Side-chain changes in a nanobody against CutA

The target was the divalent-cation tolerance protein CutA from a candidate division WOR-3 bacterium.

Target sequence: MEENIILIICTFPDKDSALKVSKFLIQNKLAACVNIFPCESFFYWENKLSEEKEYIAFIKTREKLFEKVKKEIEKIHPYSIPEIISFKISNVNEKYFEWVLRETKEVNI

Starting nanobody, numbered sequentially along the chain: QVQLQESGGGLVQPGGSLRLSCAASGSILSKYVMGWYRQPPGKQREWVATINLDGYTNYADSVKGRFAISRDNAKNTVYLQMNDLKPEDTAVYYCNATEFRVTSWGQGTQVTVSS

Folding the sequences together gives this model.
């Protein structure tokens, strides 16, 4: 395959910020689909255990769009250090793969 | 630890303007993503505006074109300019500051828009 697709994981402090980013990505063809889930997060920051209720977004798009998606998220994300990580999708059914390509910008734009 | 204090709220007629201020102490504002939120009577707190570390601003659709967020790092203060106010803008307005993904909140200031 000449094109790879990825899952990008990004977390948000509230549903509104997750929705704003997700709609922007879809409307600009930077992502084909975004799933949004509530989650509970645990981590240390400044030597204190933090427990936060957050929202996690699963963003499906082209691998070659990762840098553009990252830059756009950083412009609007309410965190000063947002989580923006990706996984290559190793296997995907053909019709879904084709749909992702149809709904996203080609890389040489 | 950053501490935030809002001011500038009050009673205003529809179509009027207010400027909210959020003064920060205990830390330097420039390291935070700053935001304004509001809680209308009997409703959950909702996002209004954000200004990130790079100076990009973002707004809820309901206020876009009417509200403007800005920050003055030298004065350690964030502002919300609210124009063309409507009764549905009535709420307690809160500012917040986020470093990493940890948020500090102010105590809020009341804005009431009534005819």
């Amino acid at each position: 395959m000449e094109e790879n697709i990825i899952l990008i994981i990004c977390t948000f402090p509230d549903k509104d910020s997750a929705l704003k980013v997700s709609k922007f990505l879809i409307q600009n063809k930077l992502a084909a689909c975004v799933n949004i889930f509530p989650c509970e997060s645990f981590f240390y920051w400044e030597n204190k255990l933090s427990e936060e209720k957050e929202y996690i977004a699963f963003i499906k798009t082209r691998e070659k769009l990762f840098e553009k998606v990252k830059k756009e998220i950083e412009k609007i994300h309410p965190y000063s250090i947002p989580e923006i990580i990706s996984f290559k999708i190793s296997n995907v059914n053909e019709k879904y793969f084709e749909w992702v390509l149809r709904e996203t910008k080609e890389v040489n734009i | 630890q950053v501490q935030l204090q809002e001011s500038g709220g009050g009673l205003v007629q529809p179509g009027g303007s207010l400027r909210l201020s959020c003064a920060a102490s205990g830390s330097i504002l420039s390291k935070y993503v700053m935001g304004w939120y509001r809680q209308p009577p009997g409703k959950q707190r909702e996002w209004v505006a954000t200004i990130n570390l790079d100076g990009y601003t973002n707004y809820a659709d309901s206020v876009k074109g009417r509200f403007a967020i800005s920050r003055d790092n030298a004065k350690n203060t964030v502002y919300l300019q609210m124009n063309d106010l409507k009764p549905e803008d009535t709420a307690v307005y809160y500012c917040n500051a986020t470093e990493f993904r940890v948020t500090s909140w102010g105590q809020g200031t009341q804005v009431t828009v009534s005819s």

All structures and outcomes were computed predictions, and none was measured in a laboratory.

1. T98R+V102I greatly increased predicted affinity over the starting design. In the binder's CDR3, Thr98 had touched only target Tyr79, whereas Arg98 also lay against Pro13 and Pro78 and formed a salt bridge with Asp14. Binder Ile102 covered target Phe43 and Trp45 as valine had, and framework Tyr37 and Trp47 gained contacts with target Asp14 and Asp16, respectively. Arginine's reach and charge offered a plausible explanation, although the changes were not separated. This candidate became the parent.

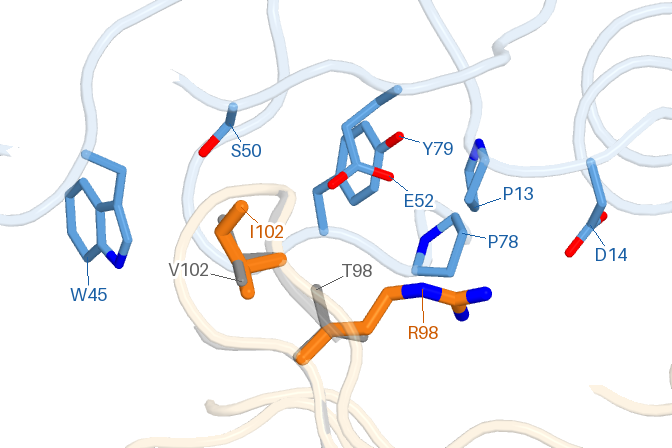
T98R+V102I near target Pro13, Asp14, Trp45, Pro78 and Tyr79, with old side chains gray, new ones orange and target residues blue. Here and below, any dashes link polar atoms that lie close in one sampled model; only those that persist from model to model count as bonds in the text.

2. With R101P, the nanobody was far less likely to bind, by the model. Arg101 in CDR3 had hydrogen-bonded to target Ser41, rested against Phe43 and Tyr79, and paired with Glu54. The proline variant could not be placed reliably. Proline lacks arginine's charge and length and restricts the backbone, any of which may have mattered. The parent was kept.

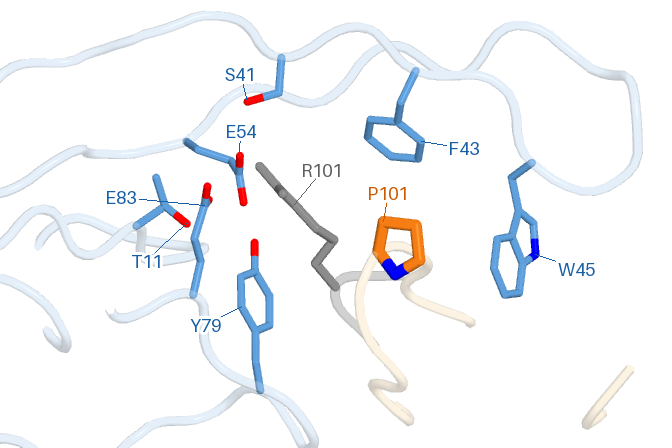
R101P with target Ser41, Phe43, Glu54 and Tyr79.

3. L53Q+D54E+R98T gave a much poorer predicted binder and was discarded. In CDR2, Gln53 met target Ser80 as leucine had, and neither acid at position 54 held a stable contact. Binder Thr98 retained target Tyr79 but gave up Pro13, Pro78 and the Asp14 salt bridge, while the framework lost interactions with Asp14 and Asp16. The contacts pointed to position 98, although that change was not isolated.

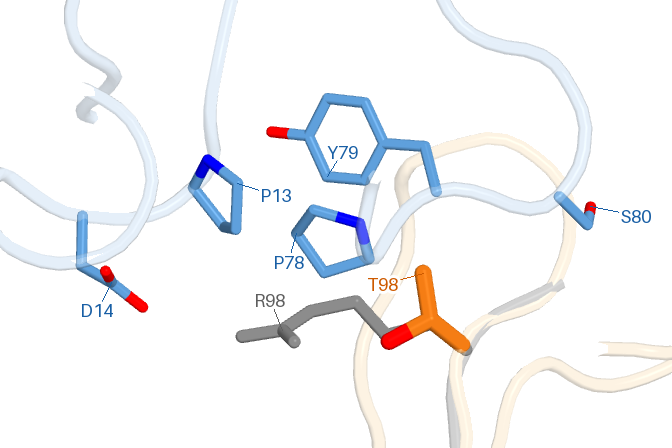
R98T with target Pro13, Asp14, Pro78 and Tyr79.

4. N52V+R101K left predicted affinity about the same, so the parent stood. Val52 in CDR2 leaned on target Lys75, replacing asparagine's hydrogen bonds to the backbone of Glu74 and Lys75. Binder Lys101 stayed against target Phe43 and Tyr79, bonded to Thr11 instead of Ser41, and formed salt bridges with Glu54 and Glu83. A hydrogen bond between the backbones of binder Phe100 and target Ser80 disappeared. Another long, positive side chain seemed acceptable at this aromatic and acidic site, though opposing effects could have cancelled.

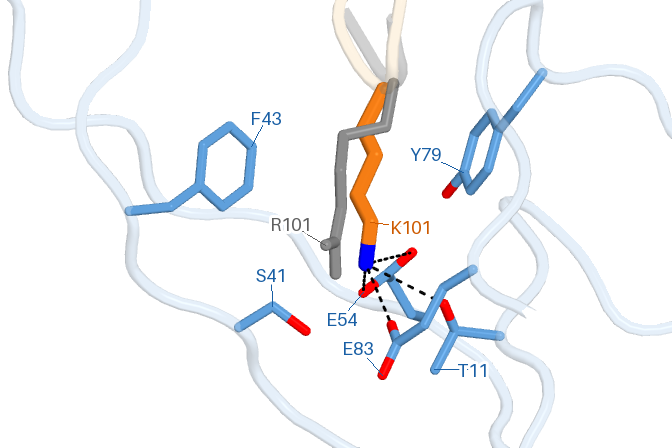
R101K with target Thr11, Phe43, Glu54, Tyr79 and Glu83.

5. R101V decreased predicted affinity and was not retained. Binder Val101 touched target Phe43, Glu52, Glu54 and Tyr79, but could supply neither the hydrogen bond to Ser41 nor the salt bridge with Glu54. Framework contacts with target Asp14 and Asp16 also vanished. Taken with the lysine and proline variants, this suggested that nonpolar contact could not replace a positive charge beside the target's glutamates.

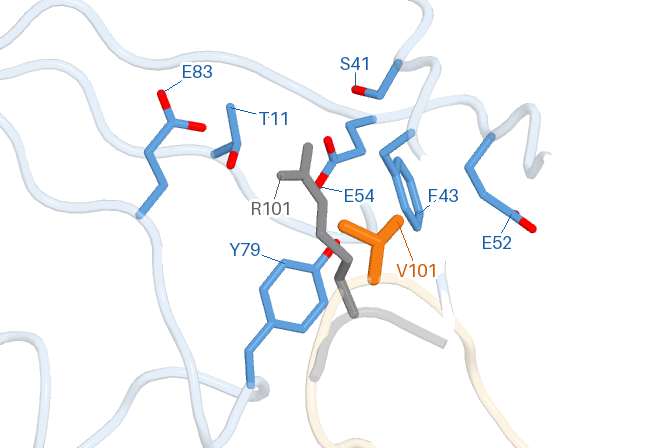
R101V with target Phe43, Glu52, Glu54 and Tyr79.

6. T50Q+N52R+E99L produced a better predicted binder, which became the parent. In CDR2, Gln50 exchanged threonine's contact with target Pro78 for a hydrogen bond to the Ile76 backbone. Where binder Asn52 had bonded to the backbone of target Glu74 and Lys75, Arg52 bonded to that of Glu74, His77 and Tyr79 and lay along Lys75 and Ile76. Long hydrogen-bond donors plausibly suited this helix end, where carbonyls tend to be exposed. In CDR3, Leu99 still touched target Trp45 but removed a negative charge near Glu46. The gain came despite lost framework contacts with target Asp14 and Asp16, and could not be assigned to any one change.

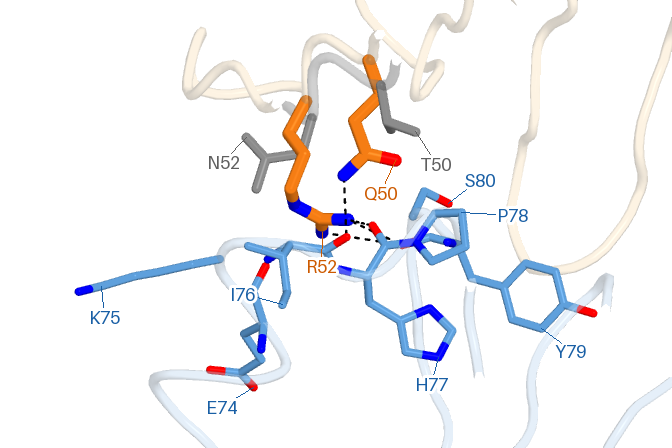
T50Q+N52R beside the target segment from Glu74 to Ser80.

7. R98L sharply decreased predicted affinity, and the parent was retained. Binder Arg98 had combined contact with target Pro13, Pro78 and Tyr79 with a salt bridge to Asp14. No dependable arrangement emerged for the leucine variant, so its contacts could not be read. This single change showed that the prediction depended on position 98, probably because a shorter, uncharged side chain could not serve both the rings and the acid.

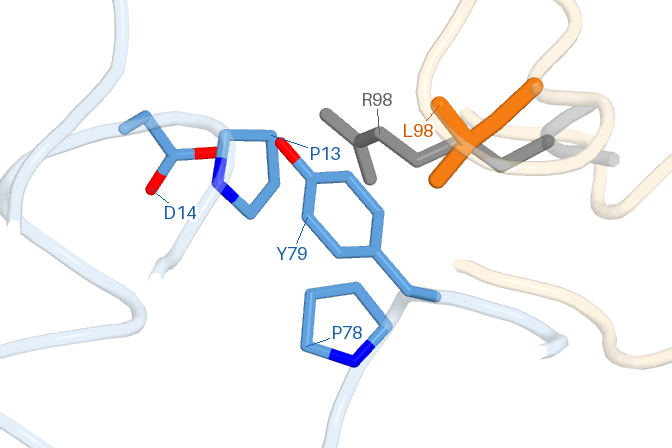
R98L with target Pro13, Asp14, Pro78 and Tyr79.

8. The candidate carrying L99H+F100L was less likely to bind, by the model, and was dropped. In CDR3, His99 preserved the contact with target Trp45 and added a hydrogen bond to Ser80. Binder Leu100 still met target Trp45 and Ile81, but lost Phe43 and the backbone-to-backbone bond with Ser80. A new salt bridge from binder Arg101 to target Glu83 did not compensate. Leucine may have filled this aromatic patch less well than phenylalanine, although histidine could also have carried a cost.

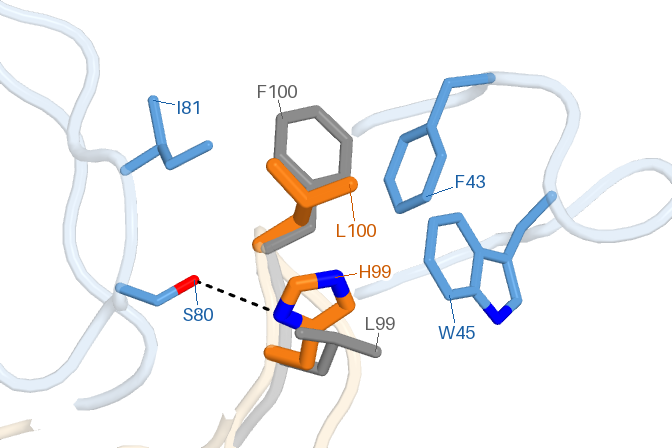
L99H+F100L with target Phe43, Trp45, Ser80 and Ile81.

9. Q50T+R52N+L53Q, all in CDR2, yielded a poorer predicted binder than the parent and was set aside. Binder Thr50 lost the bond to the target Ile76 backbone, and Asn52 only grazed target Glu74 and Lys75 in place of arginine's hydrogen-bond network. Binder Gln53 added a bond to the target Ser80 backbone, while framework Tyr37 lost its bond to target Asp14. Since binder Leu99 remained, the result was consistent with a contribution from the longer side chains at positions 50 and 52.

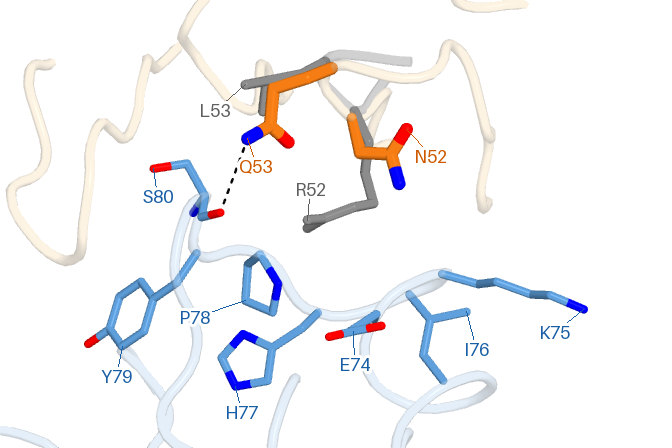
R52N+L53Q beside target residues Glu74 through Ser80.

10. After N58Y+R98N+L99F, predicted affinity decreased steeply, and the parent stayed. Tyr58 in CDR2 kept asparagine's contact with target Ile76 and added packing and a backbone hydrogen bond at Lys75. Binder Phe99 remained on target Trp45. Binder Asn98 touched target Pro78 and Tyr79 and bonded to the Pro78 backbone, but no longer reached Pro13 or Asp14. Binder Arg52 and Leu53 also lost contacts. The missing salt bridge was a likely contributor, though the other changes may have shared responsibility.

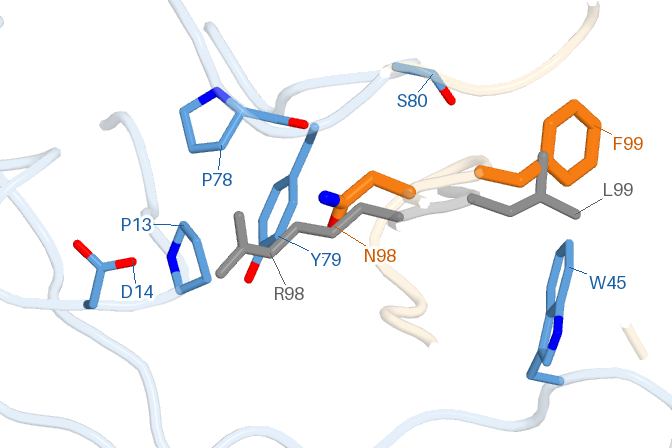
R98N+L99F with target Pro13, Asp14, Trp45, Pro78 and Tyr79.

11. R101P, now made in the parent from candidate 6, again gave a far poorer predicted binder and was rejected. Binder Arg101 had still engaged target Ser41, Phe43, Glu54 and Tyr79, whereas the placement of the proline variant was uncertain. The changes acquired at binder positions 50, 52 and 99 evidently could not make up for this disruption of CDR3.

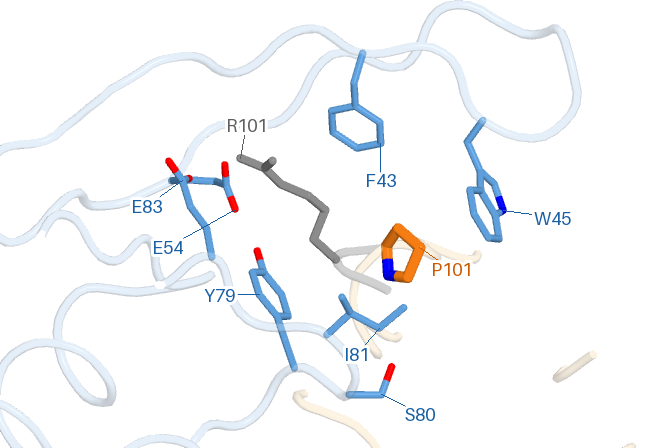
R101P with target Phe43, Trp45, Glu54, Tyr79 and Glu83.

12. D54E alone made the nanobody more likely to bind, by the model, and was carried forward in the new parent. Asp54 in CDR2 had no persistent partner, and the longer Glu54 only brushed target Glu74, which has the same charge. Framework Tyr37 lost its hydrogen bond to target Asp14. These contacts did not explain the gain. The same change had been part of candidate 3, where its companions may have hidden a benefit.

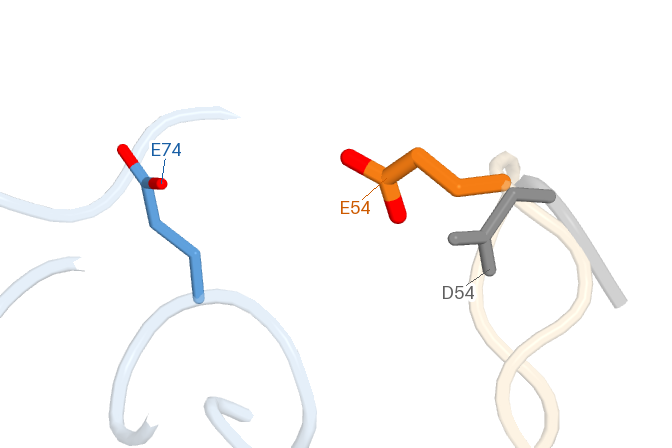
D54E with target Glu74.

13. Y59S made no appreciable difference to predicted affinity and was not adopted. Tyr59 in CDR2 had made only glancing contact with target Lys20, and Ser59 made no lasting contact at all. Tolerance of so large a reduction in size suggested that this peripheral side chain contributed little.

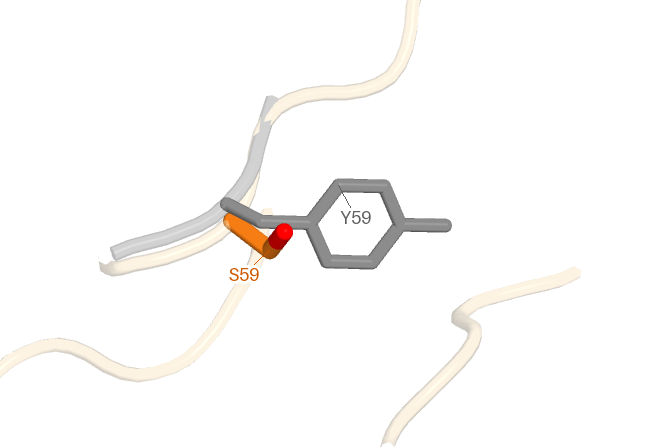
Y59S, with no target residue near enough to be drawn.

14. L53V+N58G+F100L left the candidate much less likely to bind, by the model, and the parent was unchanged. In CDR2, the shorter Val53 lost target Ser80, and Gly58 lost target Ile76. Binder Leu100 kept target Trp45, Ile81 and the hydrogen bonds with Ser80, but again lacked Phe43. Binder Arg101 gained interactions with target Thr11 and Glu83 without rescuing the outcome. Trimming several side chains together probably removed too much packing, and glycine may also have loosened the backbone.

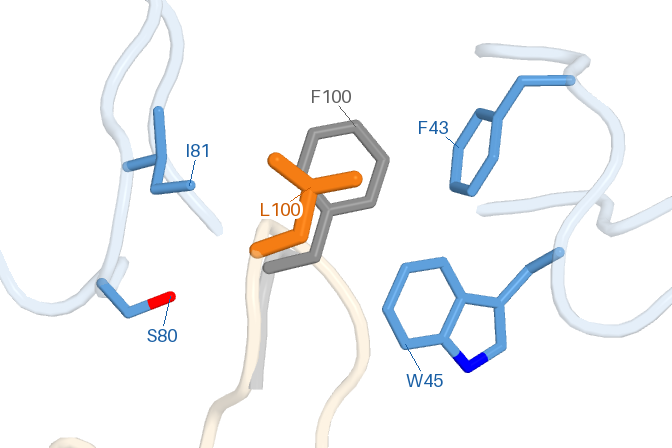
F100L with target Phe43, Trp45, Ser80 and Ile81.

15. V33Y+F100Y caused a large decrease in predicted affinity and was not kept. In CDR1, Val33 had sat against target Pro78 and Ser80, whereas Tyr33 met Tyr79 and Ser80. Binder Gln50 switched its hydrogen bond from the backbone of target Ile76 to that of Pro78. Binder Arg52 likewise switched from target Tyr79 to Lys75 and lost its packing against Glu74. Binder Tyr100 reproduced phenylalanine's contacts. Bulk at position 33 may have displaced CDR2, although a penalty for putting the Tyr100 hydroxyl in a nonpolar site could not be excluded.

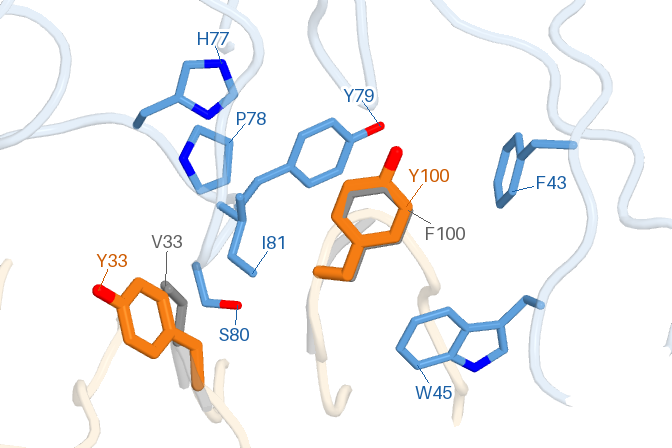
V33Y+F100Y with target Phe43, Trp45 and His77 through Ile81.

16. R52N+R98T, which restored the starting residues at both positions, was a much poorer predicted binder than the parent. Binder Asn52 bonded to the backbone of target Glu74 and Lys75, but lacked arginine's packing and its reach to His77 and Tyr79. Binder Thr98 touched only target Tyr79, losing Pro13, Pro78 and Asp14. The short side chains apparently could not span these sites, and the candidate was discarded.

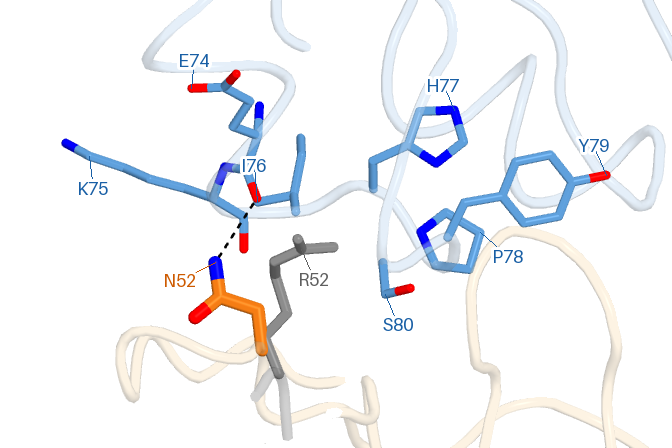
R52N beside the target stretch from Glu74 to Ser80.

The best design overall was candidate 12, carrying T50Q+N52R+D54E+T98R+E99L+V102I. It was a far better predicted binder than the starting nanobody, and its interface was modelled with confidence.

Final sequence: QVQLQESGGGLVQPGGSLRLSCAASGSILSKYVMGWYRQPPGKQREWVAQIRLEGYTNYADSVKGRFAISRDNAKNTVYLQMNDLKPEDTAVYYCNARLFRITSWGQGTQVTVSS

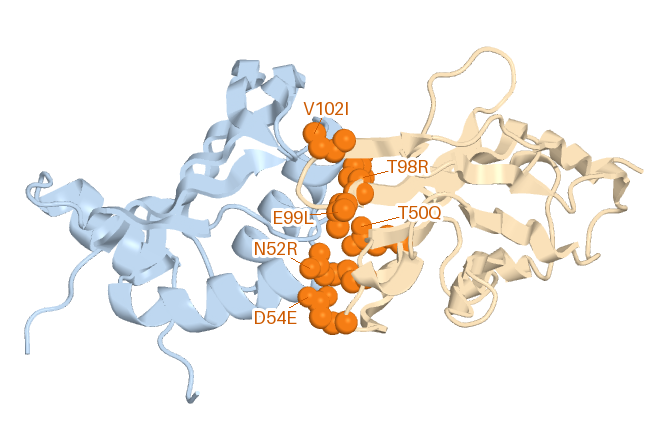
The final complex, with the target pale blue, the binder pale orange and side chains that differ from the start as orange spheres.

Against this target, the predictions favored a CDR3 with long, positive side chains flanking a nonpolar center. Binder Arg98 spanned target Pro13, Pro78 and Tyr79 and paired with Asp14, and every candidate that replaced it fared far worse. Position 101 suited arginine, or possibly lysine, beside target Glu54. Binder Leu99, Phe100 and Ile102 together covered the target's Phe43, Trp45 and Ile81 patch, although none was varied alone.

In CDR2, the predictions favored the long donors Gln50 and Arg52 facing the target backbone from Glu74 to Tyr79, and glutamate at position 54 for reasons that remained unclear. They disfavored short or uncharged residues at position 98 and proline or valine at 101. On the weaker evidence of combined changes, they also argued against replacing binder Phe100, enlarging Val33, or shrinking Leu53 and Asn58.